The target is single-stranded DNA-binding protein.

Target sequence: MSVNKVILVGNVGKDPDIKYFDNGSAVANFTLATTERGYTAANGTQIPDRTEWHNIVCWRGLAKVAEQFVRKGTQVYIEGKIRSRTYDDANGVKRYVNEIYADNLELLGSRRREGEGESSYTSANESYKQPSNTSTYNSTPNVSEEDDLPF

Starting binder sequence: HNLLEEPPELENPTYEEVRRLAERTEEFMREYPPMSGRMFQYQVWARSVVEMYKEMDPDSPDDALDMYYMLRSVLREMIEIHREDERRRRAAQ

Predicted structure:
């Protein structure tokens, strides 16, 4: 018996790329970041945050939902399965790519707290990059700020 | 076996014809790794279309037509992108 199941909650790293076909179907893809927060150990050692990036692929109706509602910074819940492929890059080096083919996608609330703006961000170096700002489509935070969770 | 030959247009593709086009699409991606961001993105889409083919109803002529169209579409585009990438690579030498 085998199981291939992936469950992720994280923040979207880019607006989805989408391809529509004339037969009404669609495919979309975007990246998703999941972060394990760092902490200070009992002996004073600083353990840094660890972020993993995932490639998410959506089909058909889920692709249309992604195009319509998912933007850089959106927090989503994903269930899906992992599929791997390899290719040789221009230098002949074999590369491995893991993709998560989504079976379910749920938008999780607004980006709370725009902690974005404040980059208070516990990290010393967050990148800021937000599109000037904030979100245009994500929930309506009307305030600025957060450049999102930069990475 | 000529991976760069234009895939034929078919009015009523059979499941077997869809399967062979999917295999050819996969073989193209193995033989021609992406050399550009545009090709990389199309191969993400092409791989997803191949996965959709694996879920089609083999007995449905409508599924066969839809999947053949989608596979042919992505393969033709990849062939064209590959030829452009090759022209750019040669011009840079």
């Amino acid at each position: 018996m085998s199981v291939n199941k992936v469950i992720l909650v994280g923040n979207v790293g880019k607006d989805p790329d989408i391809k529509y076909f004339d037969n009404g179907s669609a495919v979309a893809n975007f990246t998703l970041a999941t972060t394990e927060r760092g902490y200070t150990a009992a002996n004073g050692t600083q353990i840094p945050d660890r972020t993993e990036w995932h490639n998410i692929v959506c089909w058909r109706g889920l692709a249309k939902v992604a195009e319509q509602f998912v933007r850089k910074g959106t927090q989503v819940y994903i269930e899906g399965k992992i599929r791997s492929r390899t290719y040789d890059d221009a230098n002949g080096v074999k590369r491995y790519v893991n993709e998560i083919y989504a079976d379910n996608l749920e938008l999780l609330g607004s980006r709370r707290r725009e902690g974005e703006g404040e980059s208070s961000y516990t990290s010393a170096n967050e990148s800021y990059k937000q599109p000037s700002n904030t979100s245009t489509y994500n929930s309506t935070p009307n305030v600025s700020e957060e450049d999102d969770l930069p990475f | 076996h000529n991976l760069l030959e234009e895939p034929p247009e078919l009015e009523n593709p059979t499941y077997e014809e869809v399967r062979r086009l999917a295999e050819r699409t996969e073989e193209f991606m193995r033989e021609y790794p992406p050399m550009s961001g545009r090709m990389f993105q199309y191969q993400v889409w092409a791989r997803s279309v191949v996965e959709m083919y694996k879920e089609m109803d083999p007995d449905s002529p409508d599924d066969a037509l839809d999947m053949y169209y989608m596979l042919r579409s992505v393969l033709r585009e990849m062939i064209e992108i590959h030829r452009e990438d090759e022209r750019r690579r040669r011009a840079a030498q």

All structures and changes in binding described here are computational predictions, with no measurement to confirm them.

## Variant 1: Y69Q

In the starting binder, the first reference, Tyr69 of helix 3 packs against and hydrogen-bonds to target Asp22. The predicted effect of Y69Q is positive, and the variant becomes the reference. Gln69 only grazes target Asn23, but the backbone of binder Asp66 gains a hydrogen bond to that residue, so the smaller side chain may let the helix settle against the target loop.

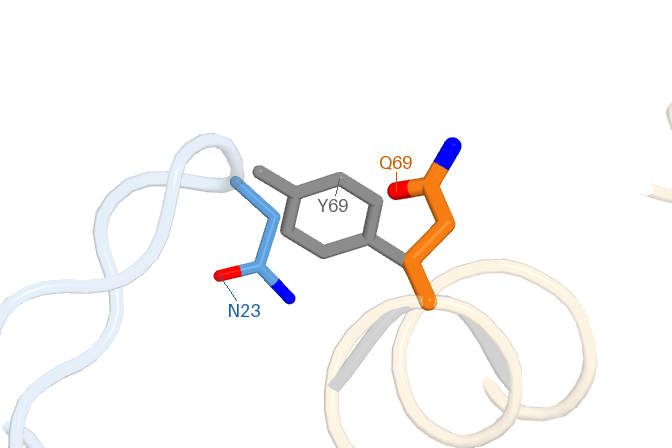
Y69Q near target Asn23, with the old binder overlaid on the new pose, the old side chain gray, the new one orange and the target blue. The close-ups each come from a single predicted structure, whose polar contacts are dashed; the text follows the consensus of the predictions, so the two can differ.

## Variant 2: V49Y and D66T

Binder Val49, in helix 2, rests on target Phe21, while Asp66, in helix 3, makes the backbone bond to target Asn23. Together, V49Y and D66T are predicted to be severely damaging. No reliable pose emerges, so contacts cannot explain the loss or assign it to either edit.

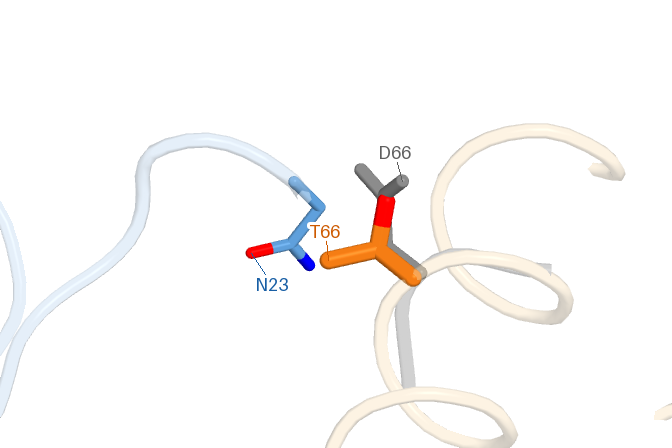
D66T near target Asn23, with the variant overlaid on the earlier pose.

## Variant 3: M67I and S73Q

In binder helix 3, Met67 brushes target Arg60 and Ser73 lies against target Phe21. The combination of M67I and S73Q is predicted to be advantageous and is carried forward. Ile67 remains peripheral, whereas Gln73 keeps the Phe21 contact and reaches target Asp22, hydrogen-bonding to its backbone. That reach plausibly helps, although the edits are not tested separately.

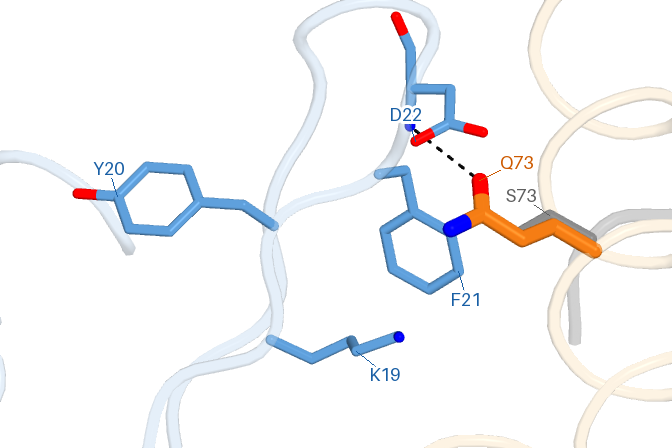
S73Q with target Lys19, Tyr20, Phe21 and Asp22.

## Variant 4: D66E

Binder Asp66 now hydrogen-bonds to target Asn23 through both backbone and side chain, and forms a salt bridge with target Arg60. D66E has a positive predicted effect and joins the reference. Glutamate retains the backbone bond and salt bridge, trading the side-chain bond for packing and a hydrogen bond at target Ser25. Its extra methylene probably positions the carboxylate more favorably.

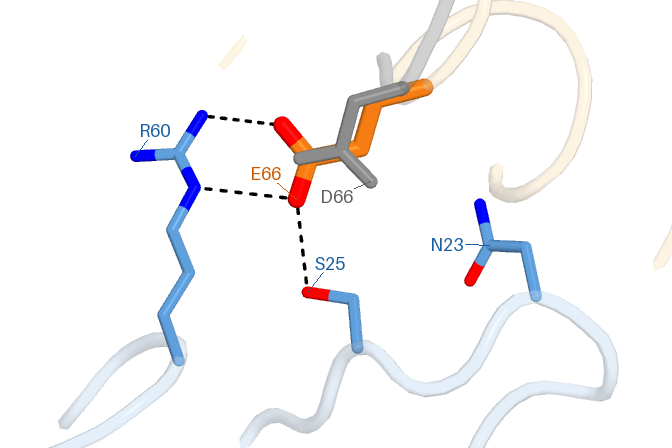
D66E with target Asn23, Ser25 and Arg60.

## Variant 5: G37D

Gly37, in binder helix 2, makes only marginal contact with target Asp148. G37D is predicted to be tolerated, with essentially no change, and is not retained. The aspartate finds no stable partner, which may explain its neutrality.

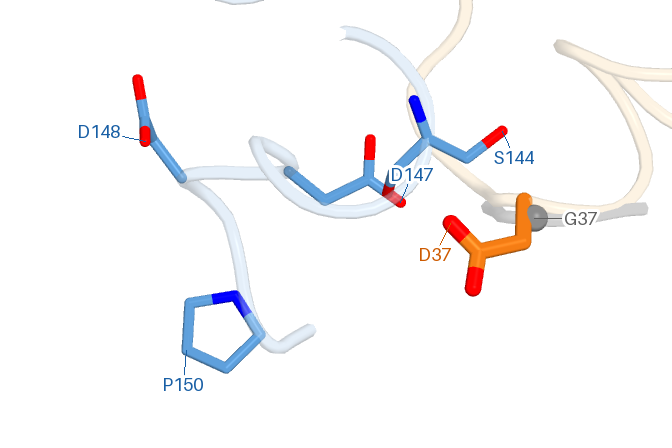
G37D with target Ser144, Asp147, Asp148 and Pro150.

## Variant 6: Q73I

Q73I replaces the binder glutamine that contacts target Phe21 and Asp22 and bonds to the latter's backbone. The predicted effect is negative, so glutamine stays. Isoleucine touches only Phe21 and cannot form a side-chain hydrogen bond, suggesting that the polar link matters more here than added hydrophobicity.

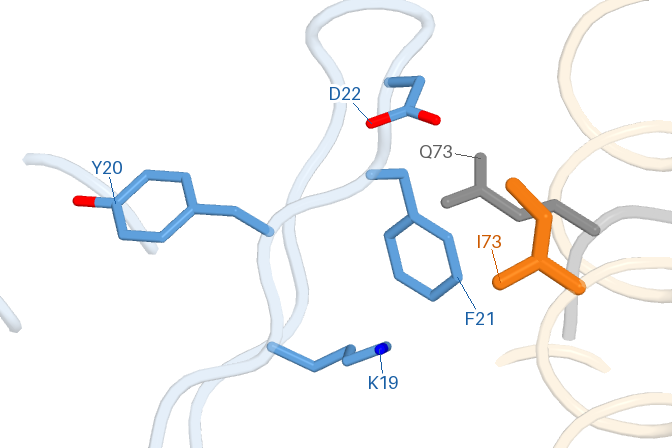
Q73I with target Lys19, Tyr20, Phe21 and Asp22.

## Variant 7: V74E and E77K

On helix 3, binder Val74 skims target Phe21, and binder Glu77 forms a salt bridge with target Lys19. V74E with E77K is predicted to be damaging. Glu74 takes over the bridge and packs against Phe21, but Lys77 has no lasting contact and the pose shifts. Relocating the acid may pull the binder out of register, as helix 2 loses its packing against target Tyr137.

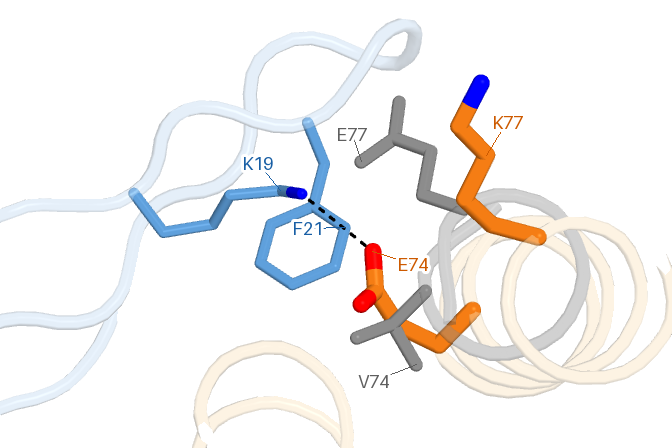
V74E and E77K with target Lys19 and Phe21.

## Variant 8: R47V and D63E

Binder Arg47, in helix 2, lies against the like-charged target Arg85, while binder Asp63, in helix 3, scarcely reaches target Arg60. For R47V with D63E the predicted effect is positive, and both enter the reference. Val47 preserves the packing without the charge, and Glu63 forms a salt bridge with Arg60. Relieved repulsion, added attraction or both could be responsible.

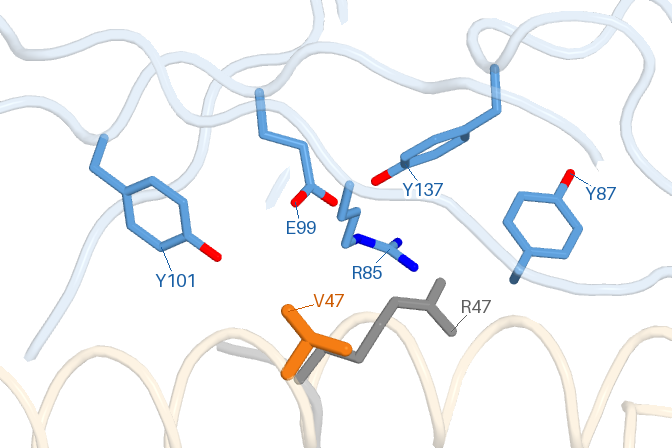
R47V with target Arg85, Tyr87, Glu99, Tyr101 and Tyr137.

## Variant 9: E66H and R88K

Binder Glu66 engages target Asn23, Ser25 and Arg60, and binder Arg88, late in helix 3, leans on target Phe151. E66H and R88K are jointly predicted to be damaging. His66 hydrogen-bonds to Asn23 and Ser25 but lacks the salt bridge, and Lys88 holds no steady contact. Either loss could contribute.

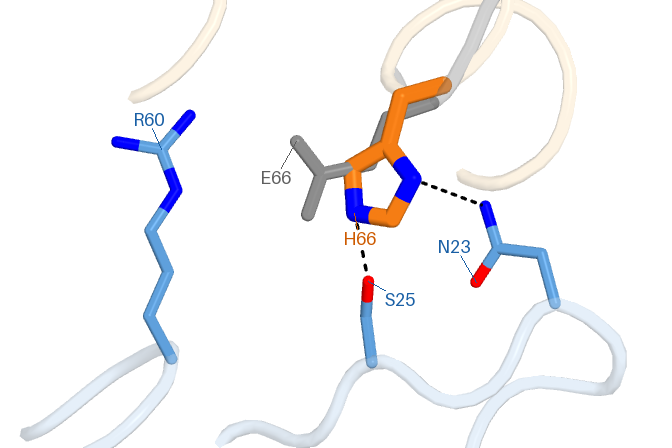
E66H with target Asn23, Ser25 and Arg60.

## Variant 10: Q41L and E51V

In helix 2, binder Gln41 touches target Asp17 and hydrogen-bonds to target Asn29. Binder Glu51 sits among target Trp59, Arg83 and Tyr101, pairing with the arginine's charge. The predicted effect of Q41L with E51V is negative. Both new residues keep the packing, but the hydrogen bond and salt bridge disappear, suggesting that shape alone is insufficient at one or both sites.

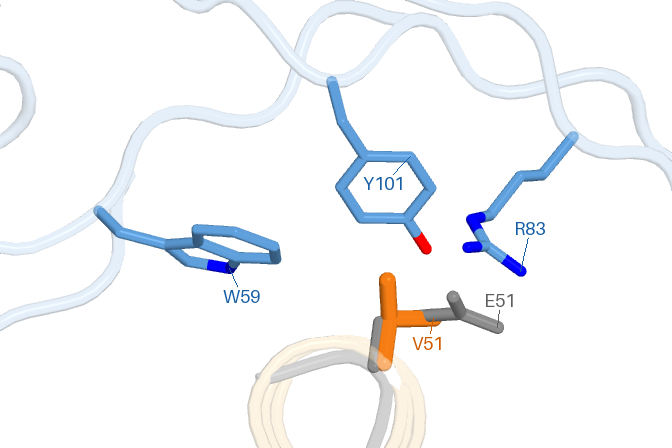
E51V with target Trp59, Arg83 and Tyr101.

## Variant 11: E66V

E66V alters only binder Glu66, whose side chain links target Ser25 and Arg60. It is predicted to be damaging. Valine keeps just the backbone bond to target Asn23, which implies that the carboxylate's interactions contribute in their own right.

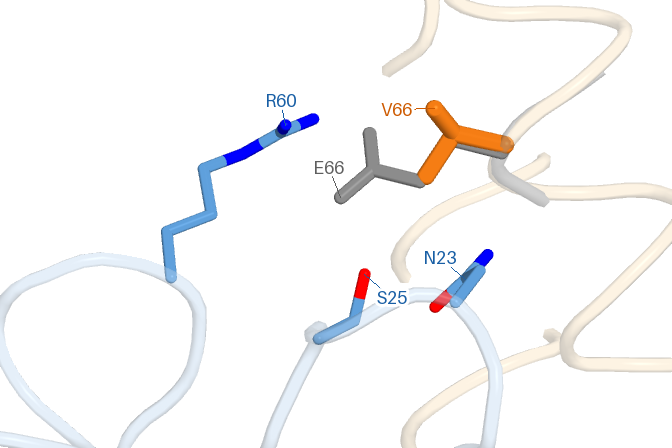
E66V with target Asn23, Ser25 and Arg60.

## Variant 12: M70E

Met70, in binder helix 3, nestles against target Phe21 and Ser25. M70E has a strongly negative predicted effect. Glu70 still touches Phe21, bonds to Ser25 and pairs with target Arg60, while binder Glu63 loses its own bridge to that arginine. The new polar contacts probably fail to repay the cost of placing a charge in a partly buried, nonpolar position.

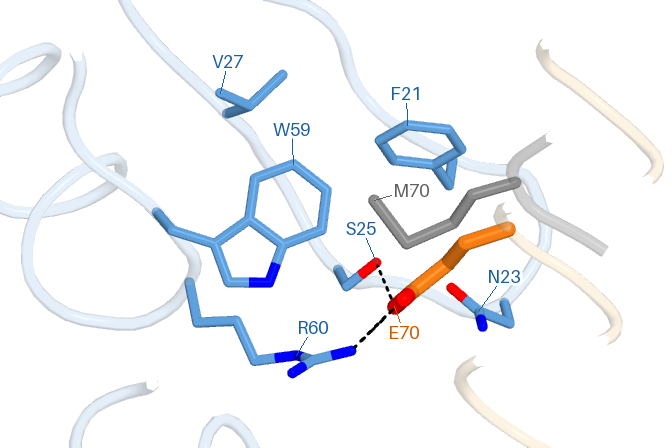
M70E with target Phe21, Asn23, Ser25, Val27, Trp59 and Arg60.

## Variant 13: M35G and W45L

Binder Met35 lies in a loop without a steady target partner. Binder Trp45, in helix 2, spans target Asp17, Ile18, Lys19 and Val27 and hydrogen-bonds to target Asn29. M35G plus W45L is predicted to be highly damaging. The pose shifts, and Leu45 finds other packing but loses Asp17, Ile18 and the hydrogen bond. Removal of the broad indole ring is the likelier cause, though glycine may also loosen the loop.

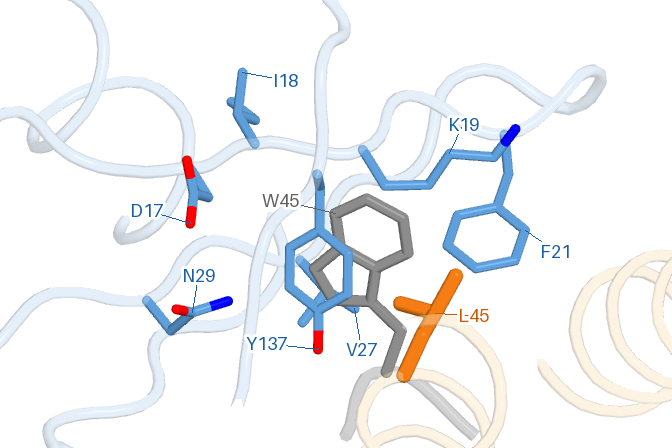
W45L with target Asp17, Ile18, Lys19, Phe21, Val27, Asn29 and Tyr137.

## Variant 14: M52G

Met52 extends from binder helix 2 onto target Trp59 and Arg60. For M52G, the predicted effect is negative and large. Glycine hardly reaches Trp59, probably leaving a cavity, and its flexibility may also destabilize the helix.

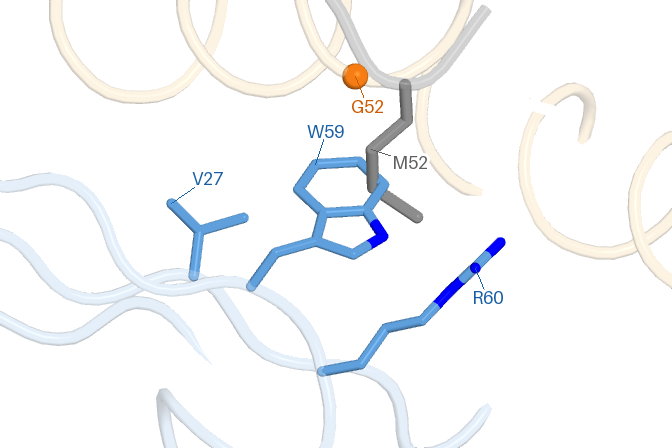
M52G with target Val27, Trp59 and Arg60.

## Variant 15: E51K

E51K reverses the charge of binder Glu51, the salt-bridge partner of target Arg83. The edit is predicted to be severely damaging. Lysine still lies against target Trp59 and Tyr101 but no longer contacts Arg83, consistent with a site that prefers an acid and repels a base.

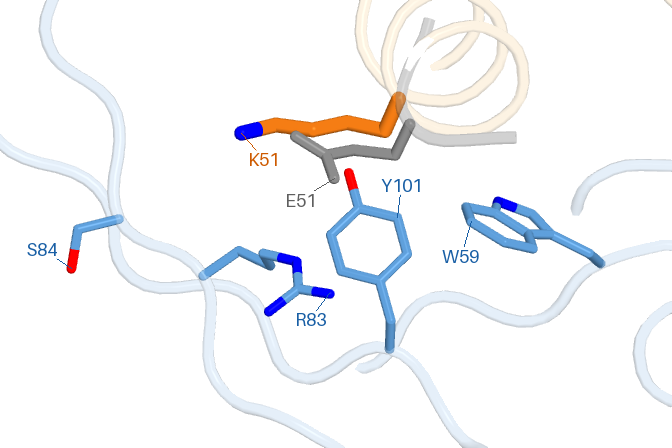
E51K with target Trp59, Arg83, Ser84 and Tyr101.

## Variant 16: E66K and R88K

E66K and R88K replace the binder side chains that meet target Ser25 and Arg60, and target Phe151, respectively. Their predicted effect is negative. Lys66 retains only the backbone bond to target Asn23, and Lys88 disengages. The edits are confounded, but lysine, like histidine and valine at position 66, forfeits an apparently useful bridge to Arg60.

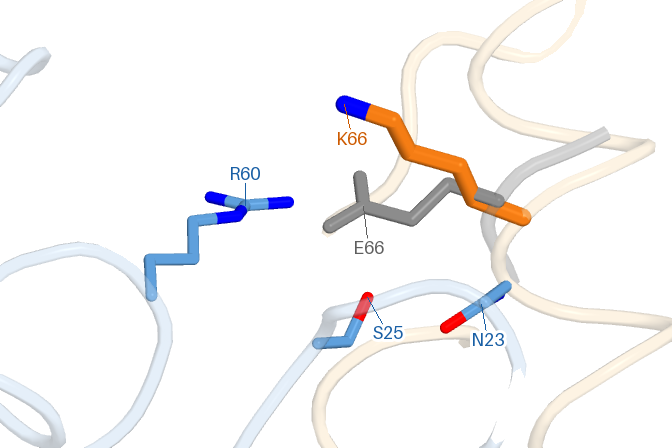
E66K with target Asn23, Ser25 and Arg60.

## Variant 17: E51R and M52S

Binder Glu51 and Met52 both contact target Trp59, with the former also meeting target Arg83 and Tyr101 and the latter target Arg60. Combining E51R and M52S is predicted to be very damaging. In a shifted pose, Arg51 touches target Asn133 and bonds to the backbone of target Ser84, but lies beside the like-charged Arg83, while Ser52 only grazes Trp59. Repulsion and lost packing probably both contribute.

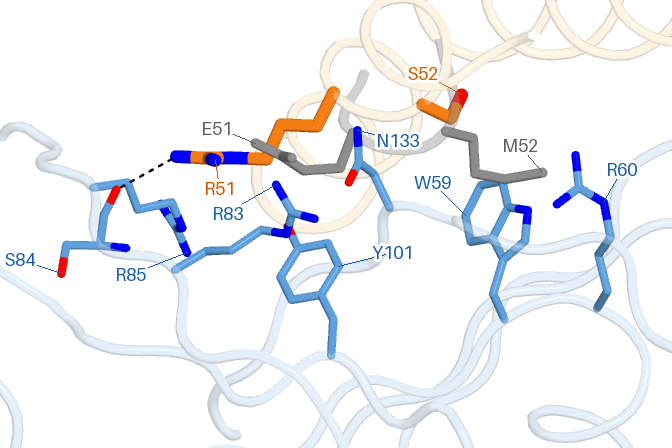
E51R and M52S with target Trp59, Arg60, Arg83, Ser84 and Asn133.

## The resulting design

The best design is variant 8, which carries R47V, D63E, D66E, M67I, Y69Q and S73Q and is predicted to bind far better than the start.

Final binder sequence: HNLLEEPPELENPTYEEVRRLAERTEEFMREYPPMSGRMFQYQVWAVSVVEMYKEMDPDSPDEALEIYQMLRQVLREMIEIHREDERRRRAAQ

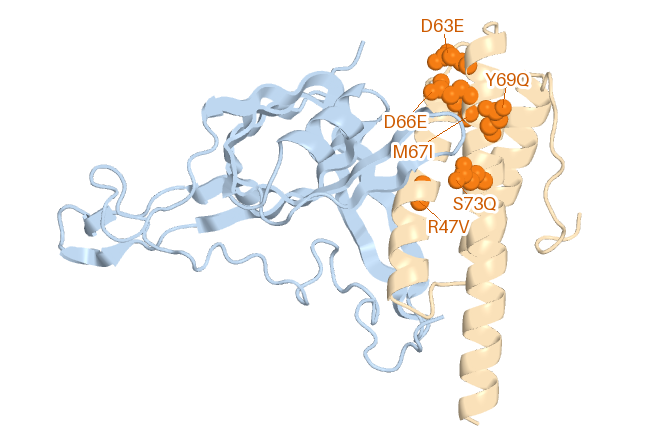
The final complex, with the target pale blue, the binder pale orange and side chains that differ from the start as orange spheres.

On binder helix 2, the predictions favor large side chains covering the target's strands: Trp45 across target Asp17 to Lys19 and Val27, and Met52 against target Trp59. They also favor an acid at position 51 facing target Arg83. Paired edits suggest, less firmly, a hydrogen-bonding residue at 41 for target Asn29 and an uncharged one at 47 beside target Arg85.

On binder helix 3, the preferred arrangement places Glu66, possibly aided by Glu63, against target Arg60. Nonpolar Met70 rests on target Phe21, and glutamines at 69 and 73 bond to target Asn23 and the backbone of target Asp22. The predictions argue against positive charges facing the target's arginines, an acid at position 70 and shrinking the main packing residues. A new salt bridge is not expected to help automatically, particularly when it merely replaces an existing one.